Scientist: The target is a regulatory protein from Lysinibacillus.

Target sequence: MSSNYVNRYLISFNTYMLQPIQHNTKIFTHVIDKHNELIVTRKPLHVLRKSCLSLGTTYEAAKQSAKLFFGNQHKLPIVVAFDYGYPCIFLPTYSPNSIHNIWIGLHAITNIIPTKTGCIITLKNDKEIELPIQYASISKQFVNASMLYKHYMNERKQLSQDAPYHPPF

Starting minibinder: MSELIERLREIKEAVRRKYANETGEEARFGRLAELYIDHLIEKVAKGEKVSLRRVEKLADFFRPR

Predicted complex (target, then binder):
């Protein structure tokens, strides 16, 4: 079973998880996608940053927006893009600067179960990922990402309610 | 200390009421939100610091309409 190696990958609602993997002296990204799994020859934060740029924002702007909503925190959910007005949000499992940080799409999570040593996250494709992160910590990240999602969905509703018609964009 | 725990309990009750009749993804969100608040209550009970700004944000977010 050979891995597909690519040097670019664009995050979408088909993207479920970005996992760091060690490759010699470098860190690459193992991507779990709706359709397949592949390896990007860039580290997870790089993949996230490039995706933000390609989709009309920056990682720094998305992080600042999350900070305005939540205040200063080391682990903040990031809106990578808006697709048809729906925010595509990725939540971290560790600090973004950690070599262990896994980014998980909010849309991809179907279940979270506590274990003795951490938690198990079930993805939309029925993959189960066991993490050594406490259930309370993952629950916090899921709640934060969900609150941010609900926040933007509520603002979208208010914007539509106040306008005589939807903008063409 | 007792005031903060009582406030957190009020927020938990607001979450419970808001999601009481939900199913699927909304019920899961409500359940996980209650568990997170329980975690905060435990931290306060142990004498650990919990951000008042964080508690205020939760209270505002789950405030009944």

Colleague: Every structure and binding effect here comes from computational prediction, not measurement.

Scientist: Take the binder swaps E26I/F29E/K57A. On the target, E26 forms a salt bridge with K150, F29 rests against V143, S146 and K150, and K57 hydrogen-bonds to the F69 backbone.

Colleague: They are predicted to weaken binding, and no reliable pose emerges. Putting a charge beside greasy V143 while removing polar contacts may be costly. The starting design remains the reference, our best so far.

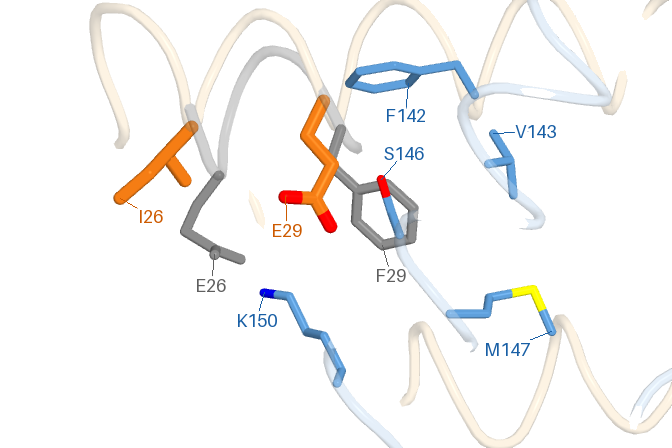
F29E and E26I near target V143, S146 and K150, with old side chains gray, new ones orange and target residues blue. Dashes in these pictures mark polar contacts in a single prediction; a bond that most other predictions lack is treated as absent in the text.

Scientist: What about E26T/K57Y/F61L? Besides those E26 and K57 contacts, this changes F61, which lies against target M147 and K150.

Colleague: Predicted binding weakens, and the placement is uncertain. Leucine offers less surface than phenylalanine, but I can't single it out.

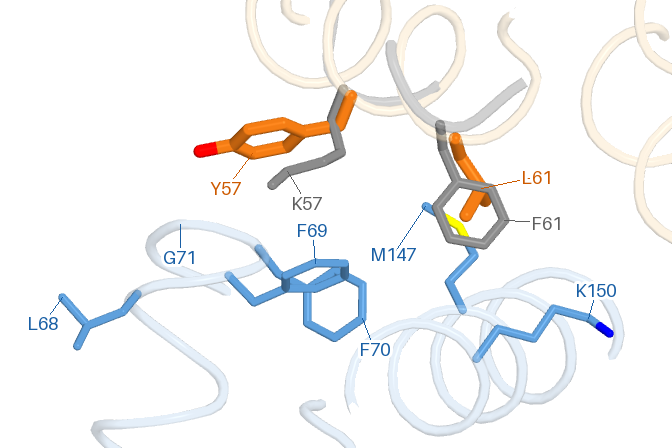
F61L and K57Y, overlaid on the earlier pose, near target F69, M147 and K150.

Scientist: And E26K/F29Y/Y36H/H39Y? Y36 touches target K140, and H39 touches A136.

Colleague: This variant is predicted to weaken binding, without a dependable pose. Lysine at 26 might repel target K150.

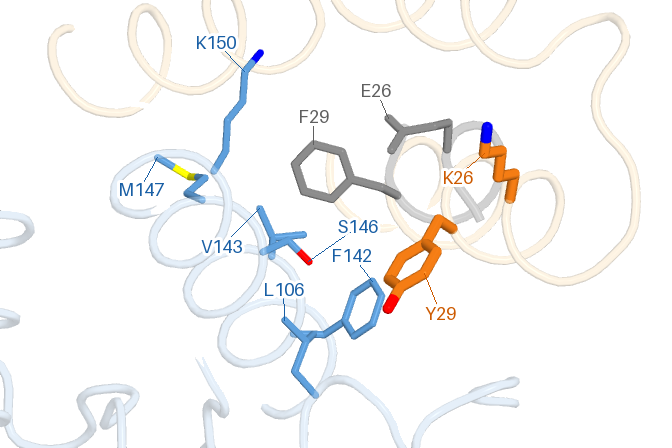
F29Y and E26K near target V143, S146 and K150.

Scientist: E26L/K57I/F61H revisits the residues facing target K150, F69 and M147.

Colleague: The prediction is weaker binding, again with no clear placement. Every variant so far changes E26, but always alongside other swaps, so the cause stays open.

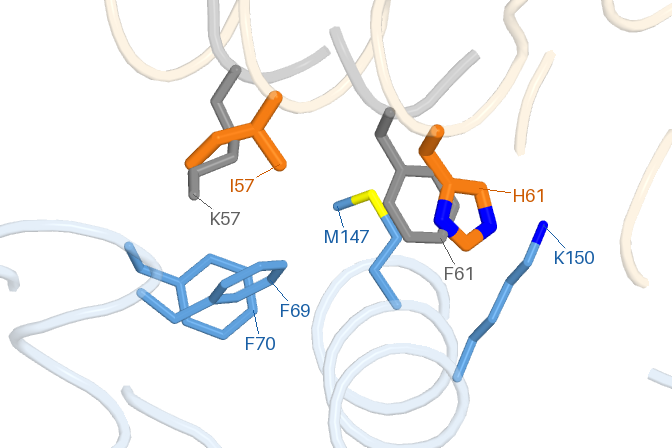
K57I and F61H near target F69, F70 and M147.

Scientist: How about E10A/R54H/K57L/F61M? E10 has no steady contact, R54 hydrogen-bonds to target N144, and K57 and F61 sit by F69 and M147.

Colleague: Predicted binding is essentially unchanged, so the reference stays. H54 keeps the N144 bond, L57 meets target F69, F70 and M147, and M61 still covers M147. The added packing may offset the loss of E26's salt bridge.

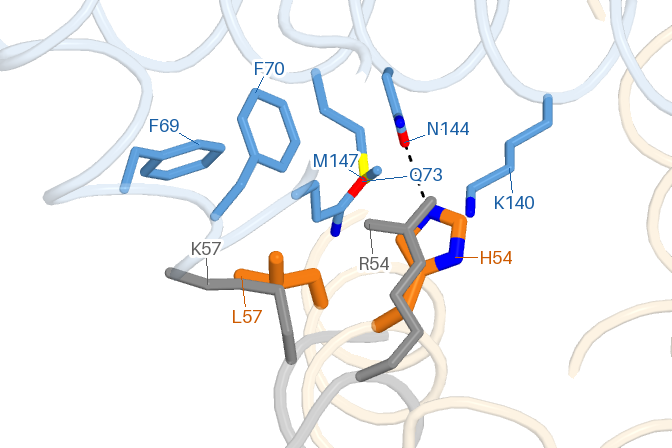
R54H and K57L near target F69, F70, N144 and M147.

Scientist: Next is F29L/L35Y/R54L. F29 contacts target V143, S146 and K150, L35 touches Y135, and R54 bonds to N144.

Colleague: These swaps are predicted to strengthen binding greatly, giving a new reference. L29 lies against target F142, V143 and S146, Y35 spans Y135 and A136, and L54 only grazes the surface. Leucine may fit beside F142 better than a rigid ring does. E26's salt bridge disappears, so it seems dispensable here.

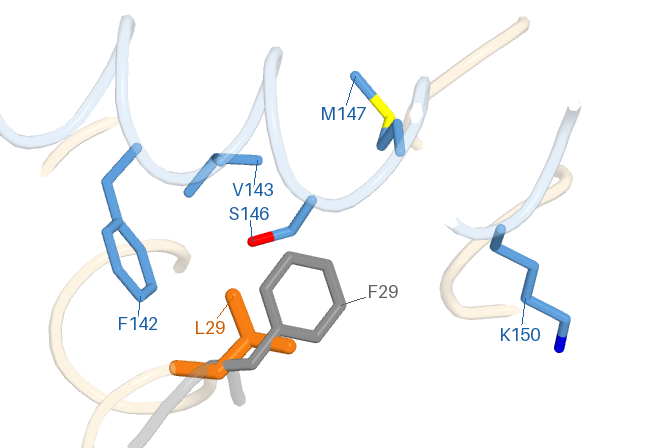
F29L near target F142, V143 and S146.

Scientist: Then L29F/Y36I? L29 sits by target F142, and Y36 against K140.

Colleague: That pair is predicted to weaken binding. F29 trades target F142 for M147 and K150, I36 touches S139 and K140, and binder L32 loses I112 and Y135. The ring may disturb its helix's seating, though losing tyrosine could also matter.

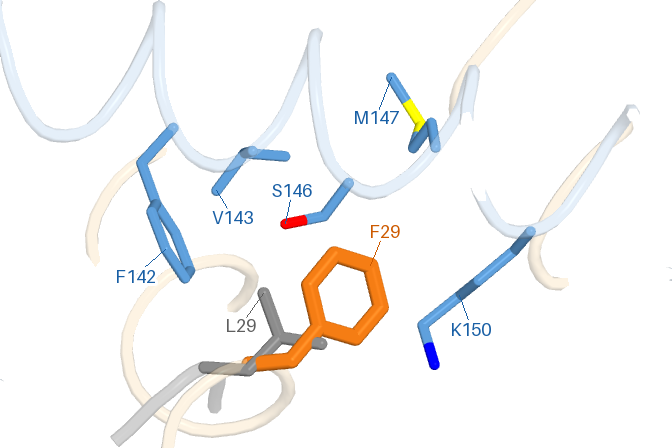
L29F near target F142, M147 and K150.

Scientist: What does K57L/L58M do? K57 now leans on target F69 and M147, and L58 on M147.

Colleague: Predicted binding strengthens, and both swaps enter the reference. L57 adds target F70, while M58 stays on M147. An uncharged, greasy side chain probably suits this patch of phenylalanines and methionine.

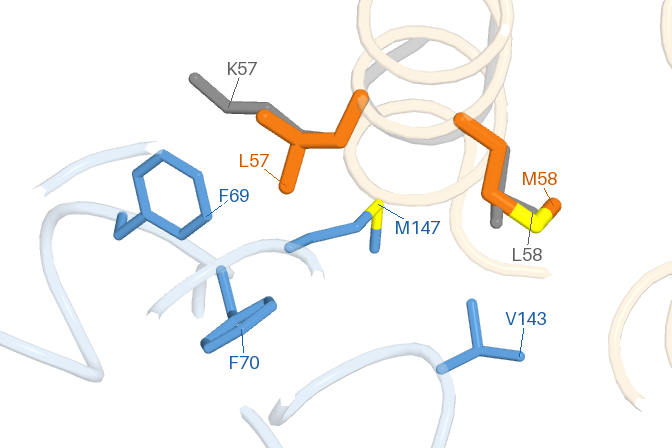
K57L and L58M near target F69, F70 and M147.

Scientist: Consider K18Y/A33T/Y35N/F62Y. K18 has no steady partner, A33 grazes target V143, Y35 covers Y135 and A136, and F62 touches V143.

Colleague: The set is predicted to strengthen binding and becomes the reference. The pose shifts: Y18 meets target K150, T33 settles against V143, Y62 moves to M147, and N35 nearly lets go. Binder Y19 and E22 also engage K150, and E25 pairs with K124. Replacing a lysine may make target K150 easier to approach, though no swap is isolated.

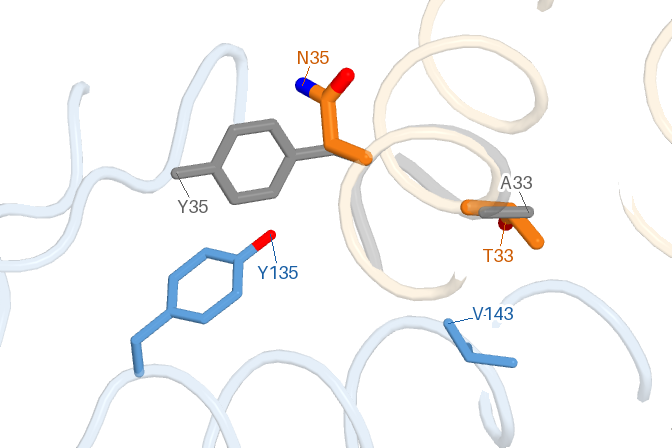
Y35N and A33T near target Y135 and V143, with the old binder overlaid on the new pose.

Scientist: And E25D/L29G/L54F/M58Q? E25 pairs with target K124, and L29 now nestles among L106, F142, S146 and Y149. L54 touches K140, and M58 touches V143 and M147.

Colleague: Weaker binding is predicted. D25 and Q58 keep their partners and F54 adds target V143, but G29 makes only glancing contact. Glycine probably leaves a hydrophobic hollow empty and loosens the helix.

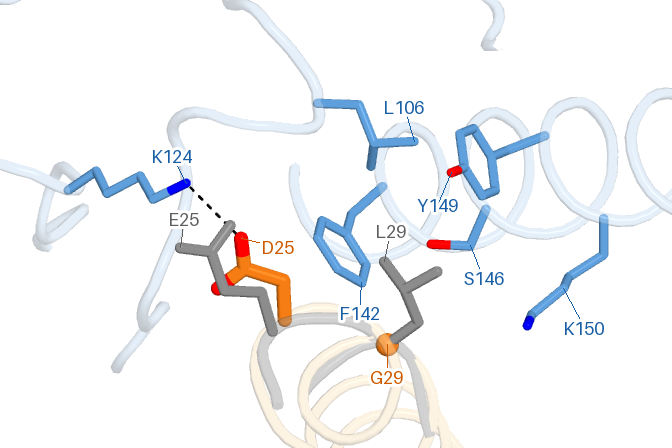
L29G and E25D near target L106, K124, F142 and Y149.

Scientist: What of E26W/R31L/F61T/Y62A? E26 bonds to target Y149 and K150, and R31 to N111 and the T110 backbone. F61 contacts F69, M147, K150 and H151, and Y62 contacts M147.

Colleague: They are predicted to weaken binding sharply. W26 finds target L106, H107 and Y149, but L31 and A62 lose contact, and T61 keeps only M147. Tryptophan apparently cannot make up for the lost hydrogen bonds and aromatic packing.

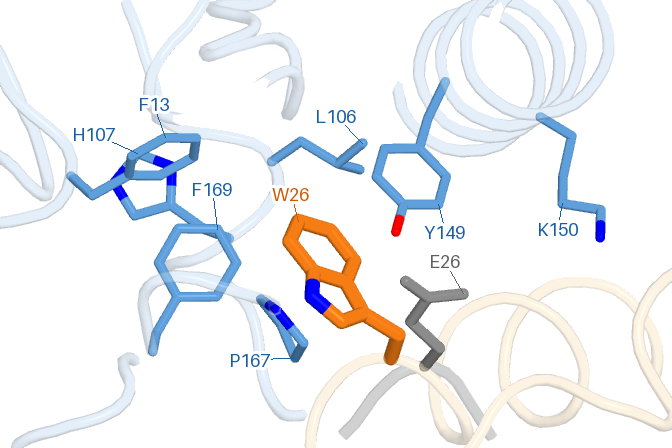
E26W near target L106, H107 and Y149.

Scientist: Now E26D/M58L/Y62F, at the residues touching target Y149, K150, V143 and M147?

Colleague: Predicted binding holds about level, and the reference stays. The shorter D26 hardly reaches target Y149 or K150, while L58 and F62 still touch M147. That suggests neither E26's bonds nor Y62's hydroxyl is essential.

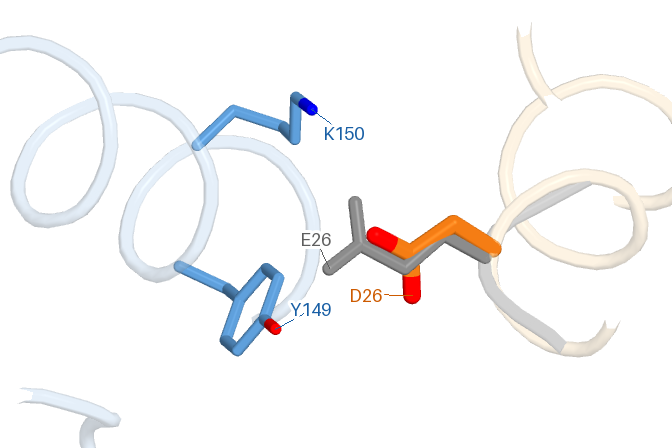
E26D near target Y149 and K150.

Scientist: Take R28E/L32G/F61H. R28 hydrogen-bonds to the target backbone at H107 and I109, L32 rests on N111 and F142, and F61 spans F69 to H151.

Colleague: This combination is predicted to weaken binding. E28 and G32 only skim the target, and H61 loses F69 and H151. Glutamate cannot donate hydrogen bonds to backbone carbonyls as arginine does, which may contribute.

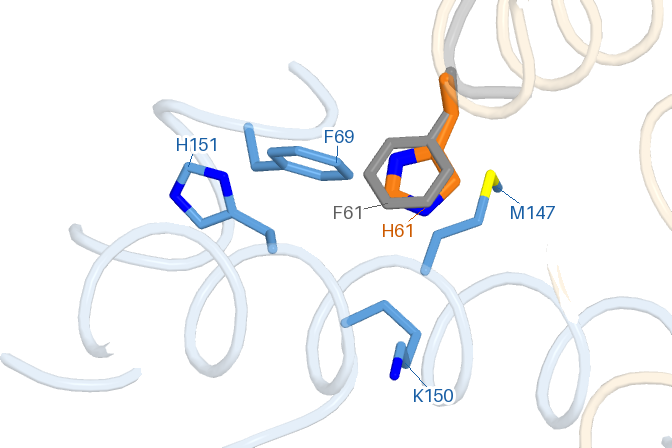
F61H near target F69, M147, K150 and H151.

Scientist: How does E26V/R28Y/R31T/F61Y fare? It replaces E26 by target Y149, both arginines bonding along H107 to N111, and F61 over M147.

Colleague: Binding weakens in the prediction. V26 and Y28 touch the target without hydrogen bonds, and T31 loses contact. Y61 bonds to K150 through backbone but leaves F69 and H151. That target stretch probably needs long hydrogen-bond donors.

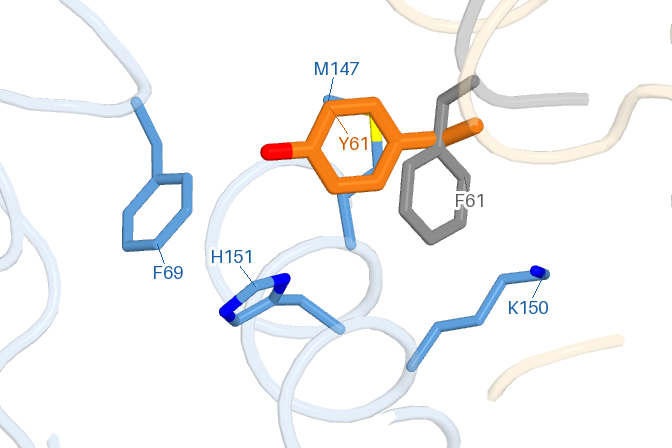
F61Y near target F69, M147, K150 and H151.

Scientist: And Y36N/M58F/F61V/Y62L? Y36 covers target A136, S139, K140 and V143, while the others share M147.

Colleague: A large weakening of binding is predicted. The pose shifts, with N36 bonding to target Y135 and F58 moving to S139, K140 and V143. V61 retains only M147, which L62 merely brushes. Losing these rings likely unseats the binder from that target helix.

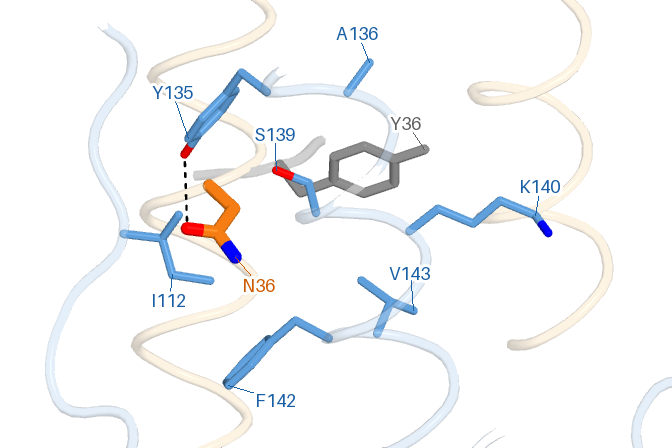
Y36N near target Y135, A136, S139 and K140.

Scientist: What about L32Y/Y36N? L32 touches target N111 and F142, and Y36 lies along A136 to V143.

Colleague: The pair is predicted to weaken binding. Y32 bonds to target N111 and the T110 backbone, but binder R31 loses those same bonds. N36 bonds to S139 while giving up A136 and K140. The new hydrogen bonds seem to come at the expense of existing contacts.

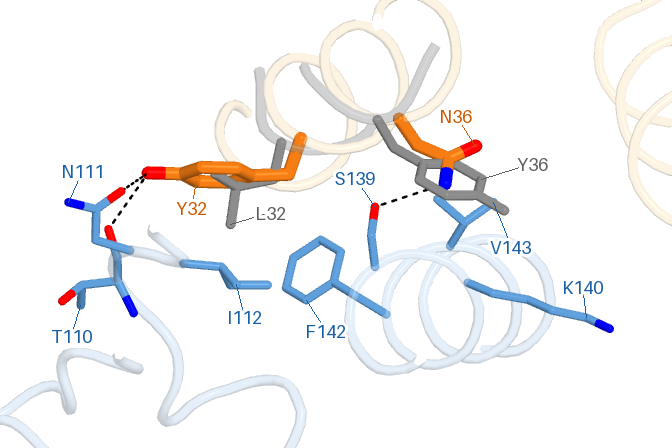
L32Y and Y36N near target T110, N111, S139 and F142.

Scientist: Then Y18S/Y19I? Both tyrosines lie against target K150.

Colleague: Predicted binding becomes much weaker. S18 scarcely reaches K150, I19 loses contact, and binder E22's salt bridge goes too. The rings may cradle the lysine's long chain and hold it for pairing, though I can't say which matters more.

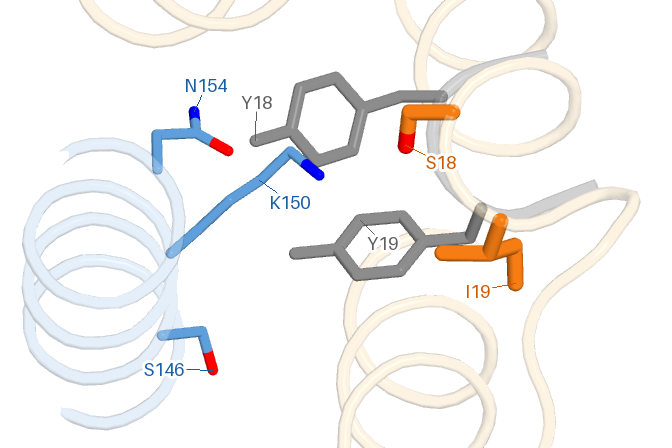
Y18S and Y19I near target S146, K150 and N154.

Scientist: How about L29K/R31Q/F61L? L29 fills the hollow by target F142, R31 bonds to T110 and N111, and F61 covers the M147 patch.

Colleague: These are predicted to weaken binding. K29 loses target F142 and Y149, Q31 has no steady partner, and L61 loses F69 and H151. A charge probably suits the hollow poorly, and the shorter side chains may fall out of reach.

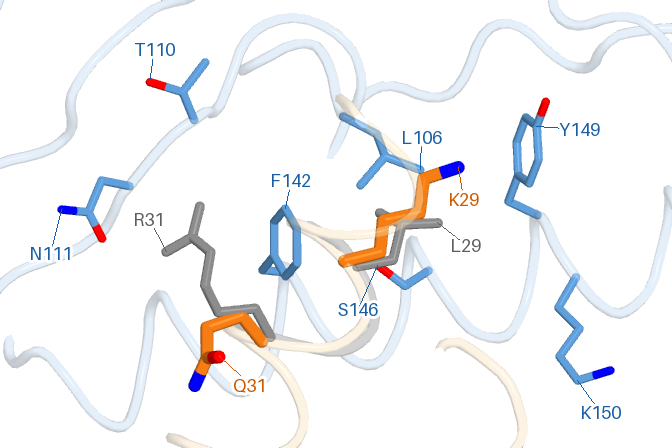
L29K and R31Q near target L106, T110, N111 and F142.

Scientist: And Y19W/L29I/T33S/Y62Q? Y19 touches target K150, L29 fills its hollow, T33 meets V143, and Y62 meets M147.

Colleague: The variant is predicted to weaken binding markedly. W19 still touches target K150, but binder E22 and E26 lose their salt bridges to it. I29 loses L106 and S146, S33 leaves V143, and Q62 loses contact. Even similar side chains may have the wrong shape, especially when changed together.

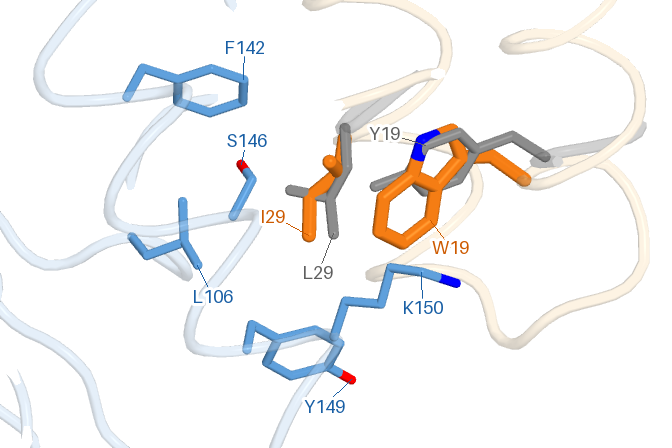
L29I and Y19W near target L106, F142, Y149 and K150.

Scientist: Which design comes out best overall?

Colleague: The one carrying K18Y/F29L/A33T/L35N/R54L/K57L/L58M/F62Y. Its modelled interface is confident, and it is predicted to bind far more strongly than the start.

Final sequence: MSELIERLREIKEAVRRYYANETGEEARLGRLTENYIDHLIEKVAKGEKVSLRLVELMADFYRPR

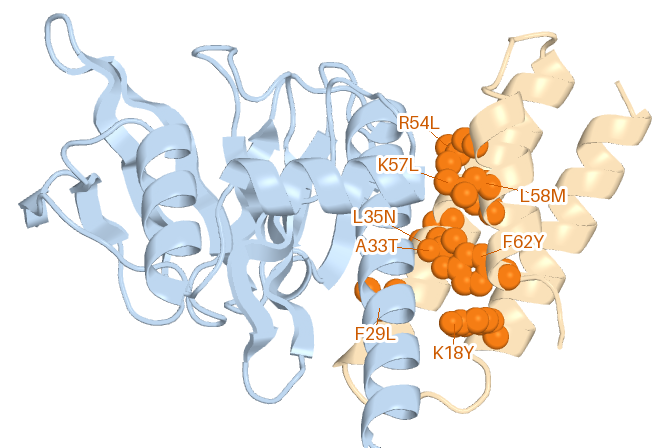
The final complex, with the target pale blue, the binder pale orange and side chains that differ from the start as orange spheres.

Scientist: So what does this target want from a binder?

Colleague: The predictions favor hydrophobic cover along the target helix from Y135 to H151. That means leucine at binder 29 beside target F142, leucine at 32, and tyrosine at 36 over S139 and K140. Around target M147, they favor leucine at binder 57, methionine or leucine at 58, phenylalanine at 61 and an aromatic ring at 62.

At the edges, they favor tyrosines at binder 18 and 19 with glutamate at 22 around target K150, an acid at 25 facing K124, and arginines at 28 and 31 bonding along H107 to N111. Binder 26 appears to tolerate either acid.

They argue against glycine or charge at binder 29, shrinking the aromatic contacts, and trading arginine's reach or broad packing for short polar side chains. Because the swaps come in groups, each single-position preference remains an inference.